# An antibody Fv against a bacterial type-4 uracil-DNA glycosylase

The starting Fv sits across a mostly helical face of its target, a bacterial type-4 uracil-DNA glycosylase. All structures and binding effects here are computed, not measured.

Target: MNAETHNMLNHKNTTKNQQAKLESLYKDYEQCSRCPLAQQGRKHIVFGQGNPQASLMFIGEAPGRDEDIHGIPFIGRAGQLLTKIIQAMNLTREQVYISNVVKCRPPNNRTPLPDERETCKKMLFAEIDIIQPKVICLLGATATQALLGNDMKISPTRGAFFTFRTILTMPTYHPAYLLRNPQAKKIVWEDMKKIMNVLGLSLPVKSGN

Starting design: VH: EVKLHQSGAELVNPGASVKISCKAPGYNLFPQPFEWVKQRPGHGLEWIGEIKPLSGKTNYNEKFKDKATFTADTSSNTAYMQLSSLTSDDSAVYYCAKKSFFYWGQGTTVTVSS VL: DIELTQSPSSMYASLGERVTITCKASQDIEDTLNWFQQKPGKSPKTLIYHTDLLLDGVPSRFSGSGSGQDYSLIISSLEFEDMGIYYCLQILEFPLTFGGGTKLELK

Numbering is sequential along each chain; binder residues carry VH or VL, and all others are the target's. The first two VH loops lie along the helix bearing Gln19 and Glu30 and reach Gln49. The third VH loop and VL surround Ile69, His70 and Ile72, while the second VL loop extends toward Arg77 and Gln80.

## Round 1: VH lysine 57 to arginine, VH phenylalanine 101 to tryptophan

Honestly, this mutant looks like a predicted improvement, and it becomes the current lead. VH Lys57 had no stable partner, whereas arginine lies against Gln31 and hydrogen-bonds to it, as suits a flat guanidinium beside an amide. Neither ring at VH 101 holds a target contact, though an indirect contribution is possible.

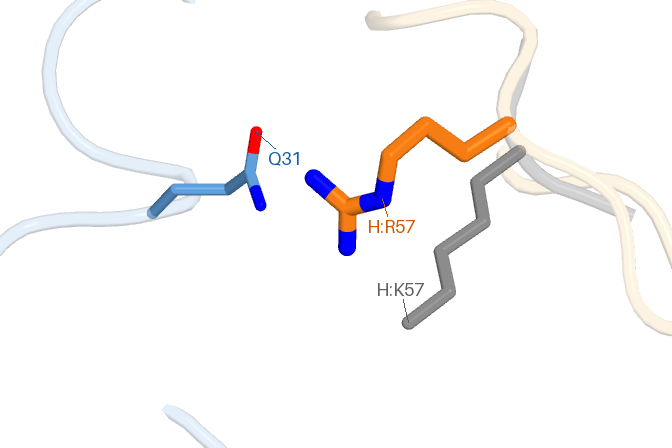
VH lysine 57 to arginine beside Gln31, with the old side chain gray, the new orange and the target blue. Each close-up shows one of several predicted models, with close polar atoms joined by dashes; the discussion ignores those that don't recur across predictions.

## Round 2: VH tyrosine 27 to leucine, VL isoleucine 91 to valine

As for these swaps, the binder ends up with far worse predicted binding. VH Leu27 keeps Gln19 and Pro52 but loses Gly50 and Asn51, and VL Val91 only grazes Ile69. Thinner hydrophobic cover on Ile69 may be the cost, but the swaps aren't separated.

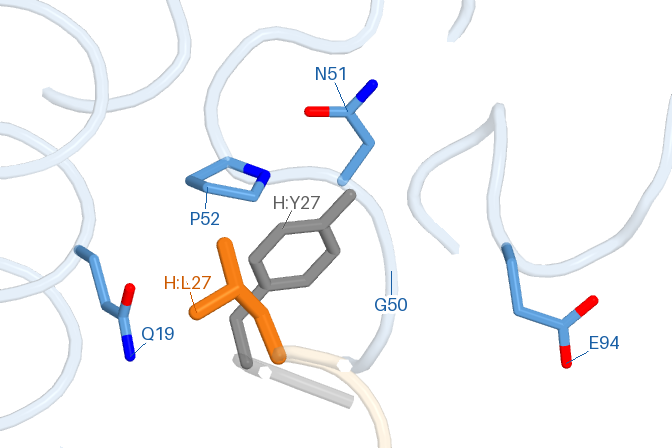
VH tyrosine 27 to leucine, with Gln19, Gly50, Asn51 and Pro52.

## Round 3: VH lysine 99 to tyrosine, VL leucine 53 to glutamate

Following these swaps, the modelled complex shows severely impaired binding. VH Tyr99 keeps Ile72 and adds a hydrogen bond to Gln49. VL Glu53 bonds to Gln80 but gives up packing against Gly76 and Arg77, and VL Leu54 loses its backbone bond to Gln80. The new carboxylate also sits near Asp66, making repulsion a likely culprit.

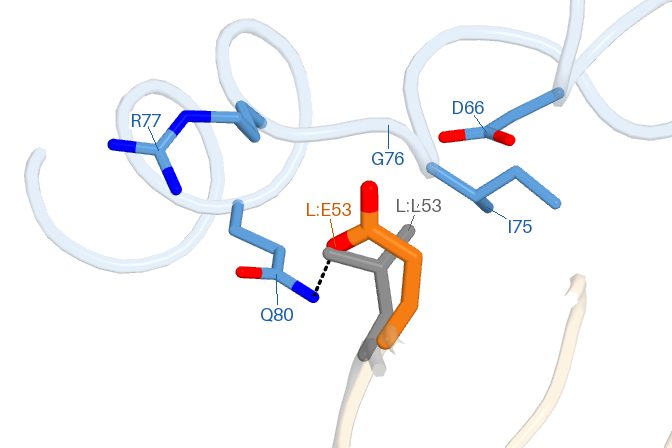
VL leucine 53 to glutamate, with Asp66, Gly76, Arg77 and Gln80.

## Round 4: VH arginine 57 to serine, VL aspartate 56 to tryptophan

This mutant looks like a big step backward in the prediction. VH Ser57 drops Gln31, and VH Ser55 loses its backbone bond to Glu30. VL Trp56 trades a hydrogen bond to Gln87 for packing against Thr83 and Arg93, which apparently cannot repay the polar losses.

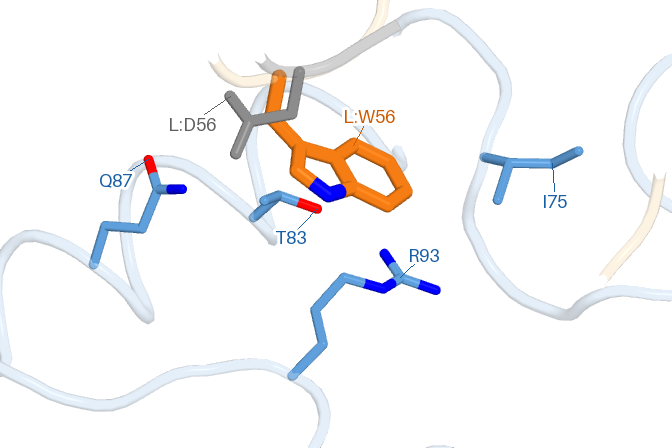
VL aspartate 56 to tryptophan, with Thr83, Gln87 and Arg93.

## Round 5: VH serine 55 to lysine, VH phenylalanine 102 to valine

With this pair, the binder is predicted to end up binding far worse. VH Ser55 had hydrogen-bonded to Glu30, and VH Phe102 had rested on Ile72. The variant cannot be placed reliably, so its contacts offer no explanation.

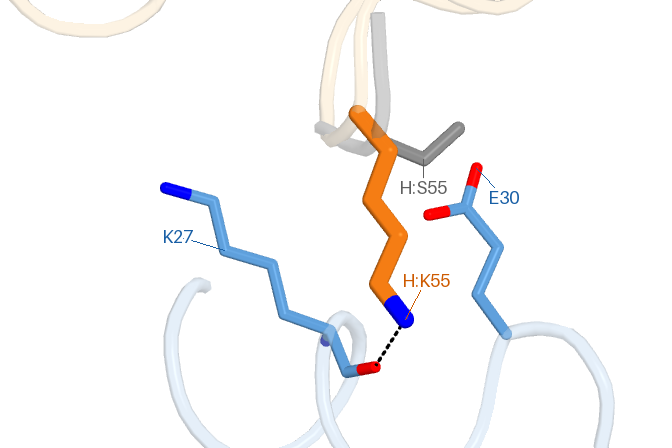
VH serine 55 to lysine, with Lys27 and Glu30.

## Round 6: VL threonine 32 to leucine, VL tyrosine 49 to glycine

Following these swaps, computed binding falls sharply, and the pose is uncertain. VL Thr32 had touched Ile69. VL Tyr49, a framework residue, had lain against His70 and Ile75 while hydrogen-bonding to Gln80 and the Ile75 backbone. Glycine can replace none of that, a plausible cause.

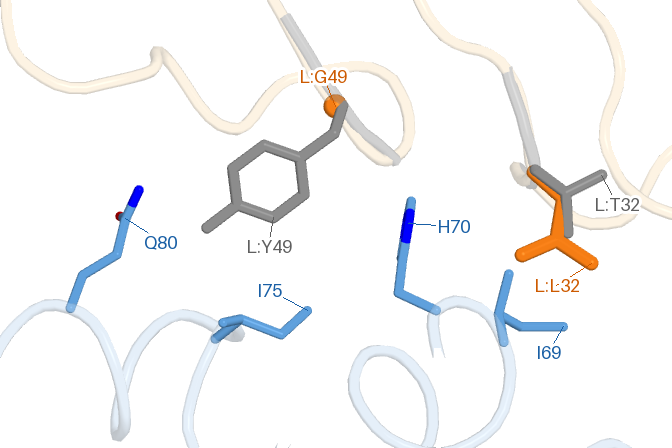
VL tyrosine 49 to glycine and threonine 32 to leucine, overlaid on the lead's pose, with Ile69, His70, Ile75 and Gln80.

## Round 7: VH glycine 26 to phenylalanine, VH arginine 57 to lysine

Honestly, this mutant looks like a predicted step backward. VH Gly26 only brushed Gln19, and phenylalanine finds no lasting partner. VH Lys57 loses the Gln31 hydrogen bond, which may outweigh a new salt bridge from VL Glu30 to Lys43.

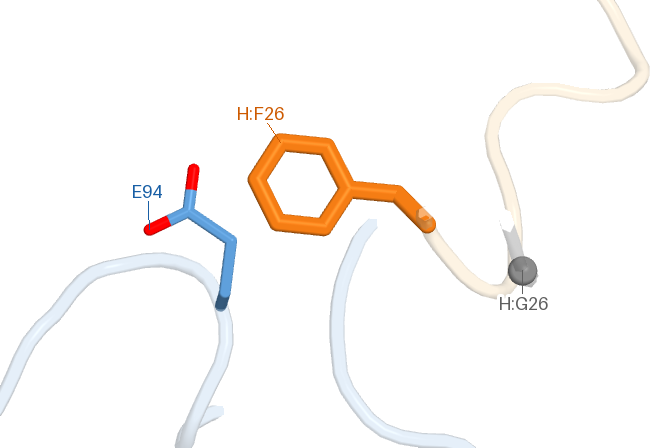
VH glycine 26 to phenylalanine, with Glu94.

## Round 8: VH glycine 26 to tyrosine, VL tyrosine 49 to isoleucine

As for this pair, predicted binding ends up far worse, with no dependable pose. VH Gly26 had little contact to lose. VL Ile49 is hydrophobic but lacks the ring and hydroxyl that engaged His70, Ile75 and Gln80, probably the greater loss.

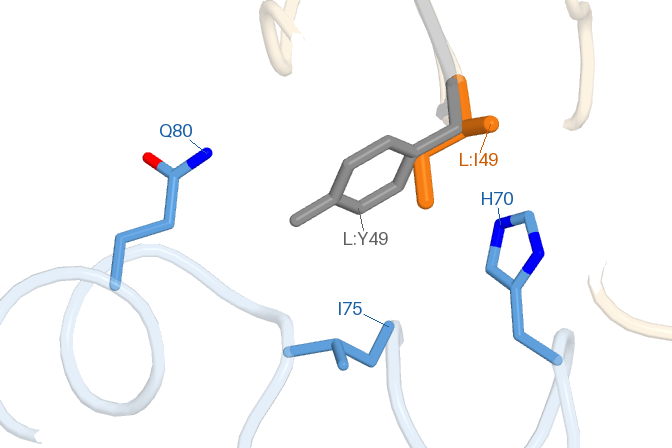
VL tyrosine 49 to isoleucine, overlaid on the lead's pose, with His70, Ile75 and Gln80.

## Round 9: VH proline 31 to phenylalanine, VH glutamine 32 to tyrosine

Following these swaps, the modelled complex shows impaired binding. VH Phe31 packs against Tyr26 and Phe47, where proline only skimmed the latter. VH Tyr32 keeps Ile72 but loses hydrogen bonds to Gln49 and the Gly71 backbone. The glutamine's amide seems worth more than added aromatic surface.

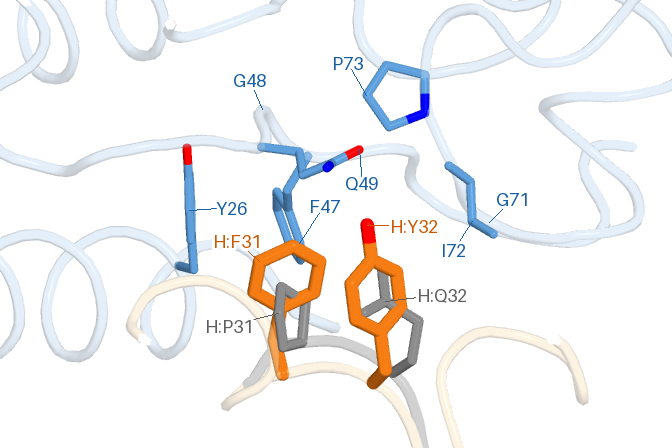
VH proline 31 to phenylalanine and glutamine 32 to tyrosine, with Tyr26, Phe47, Gln49 and Gly71.

## Round 10: VH phenylalanine 30 to isoleucine, VL tyrosine 49 to leucine

This mutant looks like a large predicted setback. VH Phe30 had covered Leu22, Glu23 and Tyr26, and VL Leu49 cannot make tyrosine's hydrogen bonds. Losing either ring could matter, but the new pose is too uncertain to read.

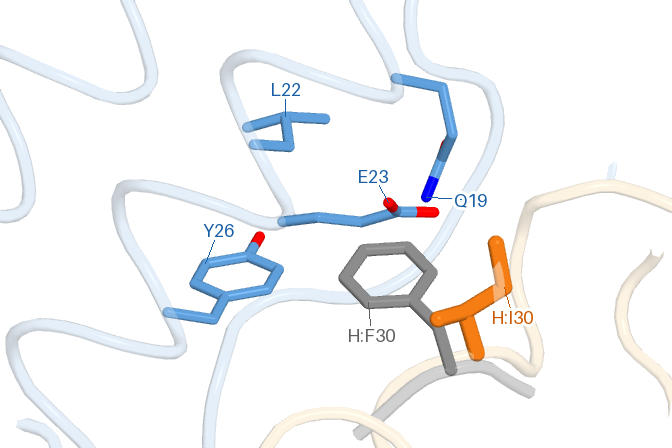
VH phenylalanine 30 to isoleucine, with Leu22, Glu23 and Tyr26.

## Round 11: VH asparagine 28 to phenylalanine, VH lysine 99 to tyrosine

As for these swaps, the binder ends up with better predicted binding, and both join the current lead. VH Phe28 keeps Glu94 and extends onto Gly50, where a ring can approach the backbone closely. VH Tyr99 retains Ile72 and adds packing and a hydrogen bond at Gln49. Either could help, and tyrosine's acceptance here points toward VL Glu53 as round 3's problem.

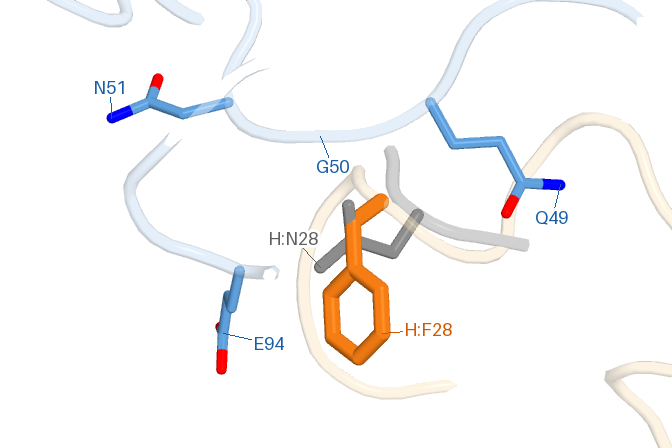
VH asparagine 28 to phenylalanine, with Gly50 and Glu94.

## Round 12: VH tyrosine 99 to aspartate, VL leucine 54 to tyrosine

Following this pair, the complex shows greatly impaired predicted binding. VH Asp99 still hydrogen-bonds to Gln49 but no longer packs against it or Ile72, while VL Tyr54 preserves the backbone bond to Gln80. A short, charged side chain probably suits the Ile72 surface poorly.

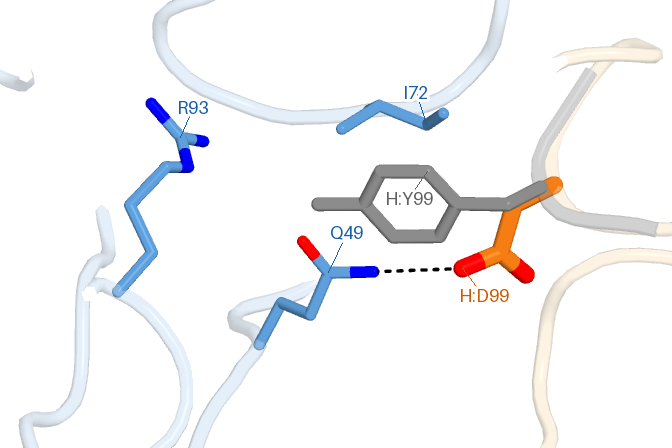
VH tyrosine 99 to aspartate, with Gln49, Ile72 and Arg93.

## Round 13: VH tyrosine 27 to lysine, VL histidine 50 to asparagine

Honestly, this mutant looks like a computed improvement, and it becomes the current lead. VH Lys27 keeps only Gln19 from tyrosine's broad footprint. VL Asn50 releases Arg65 but retains hydrogen bonds to Asp66 and His70. Nearby, VL Glu30 gains a backbone bond to Arg65, and Arg77 gains a salt bridge with VL Asp52 and packing from VL Leu53. The smaller amide may let these loops settle, though neither swap is isolated.

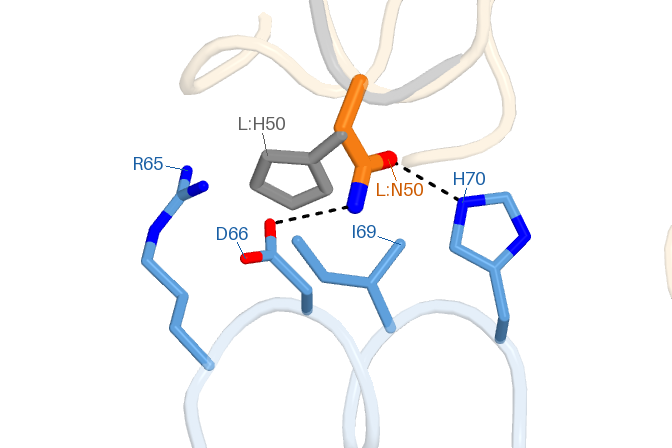
VL histidine 50 to asparagine, with Arg65, Asp66, Ile69 and His70.

## Round 14: VH leucine 54 to lysine, VL leucine 53 to glutamate

As for this pair, modelled binding ends up far worse, without a trustworthy pose. VH Leu54 had lain against Glu23 and Tyr26, and VL Leu53 against Asp66 and Arg77. Charge may disrupt both patches, with Asp66 perhaps repelling glutamate again.

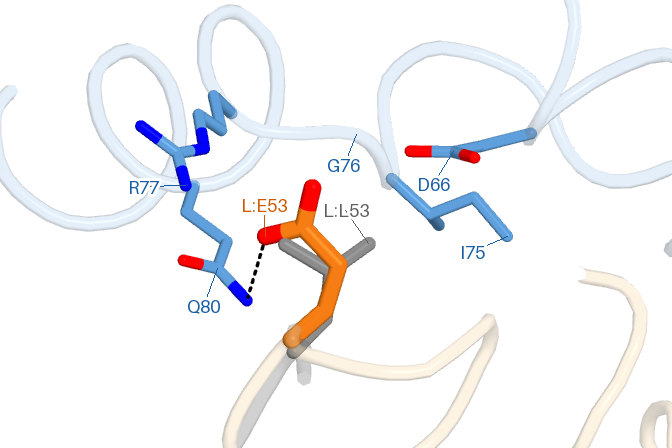
VL leucine 53 to glutamate, with Asp66, Arg77 and Gln80.

## Round 15: VH lysine 27 to threonine, VL leucine 92 to phenylalanine

Following these swaps, predicted binding is essentially unchanged, so the current lead stays. VH Thr27 leaves Gln19 and merely skims Asn51 and Pro52; VL Phe92, like leucine, hardly reaches Lys43. Both positions look peripheral.

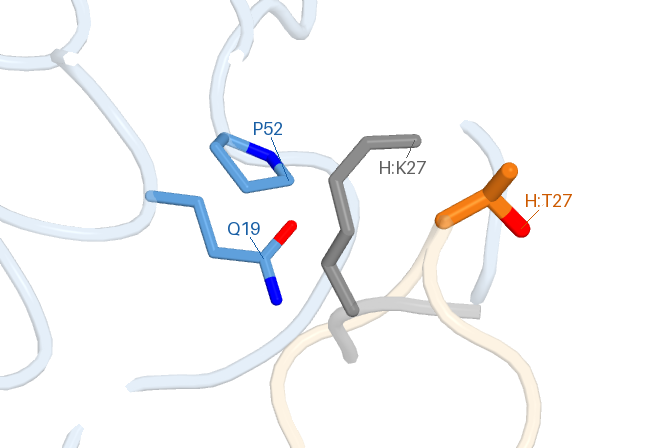
VH lysine 27 to threonine, with Gln19 and Pro52.

## The final design

The best design is round 13's, predicted to bind far better than the start. It carries VH Lys27, Phe28, Arg57, Tyr99 and Trp101, plus VL Asn50.

Final design: VH: EVKLHQSGAELVNPGASVKISCKAPGKFLFPQPFEWVKQRPGHGLEWIGEIKPLSGRTNYNEKFKDKATFTADTSSNTAYMQLSSLTSDDSAVYYCAKYSWFYWGQGTTVTVSS VL: DIELTQSPSSMYASLGERVTITCKASQDIEDTLNWFQQKPGKSPKTLIYNTDLLLDGVPSRFSGSGSGQDYSLIISSLEFEDMGIYYCLQILEFPLTFGGGTKLELK

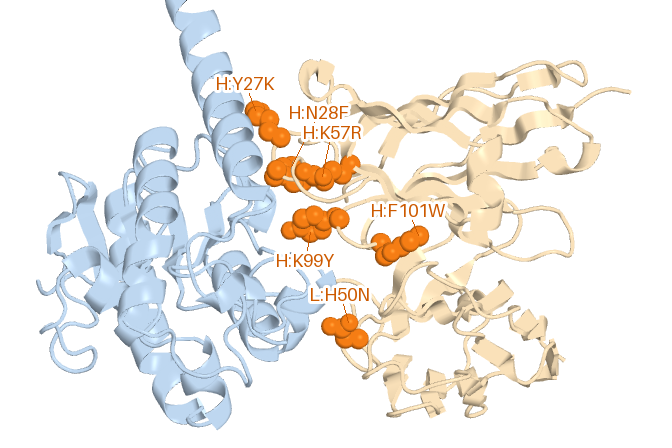
The final complex, target pale blue and binder pale orange, with changed side chains as orange spheres.

## What this target wants

The predictions favor rings and hydrogen bonds around the Ile69–Ile75 stretch and Gln49: tyrosines at VL 49 and VH 99, amides at VH 32 and VL 50, and isoleucine at VL 91. Farther out, they favor phenylalanines at VH 28 and 30, leucines at VH 54 and VL 53, and polar partners for Glu30, Gln31 and Gln87, supplied by VH Ser55, VH Arg57 and VL Asp56. Because swaps came in pairs, each preference is an inference.

The predictions argue against glycine or aliphatic residues at VL 49, acids at VL 53 or VH 99, and trading established hydrogen bonds for bulk.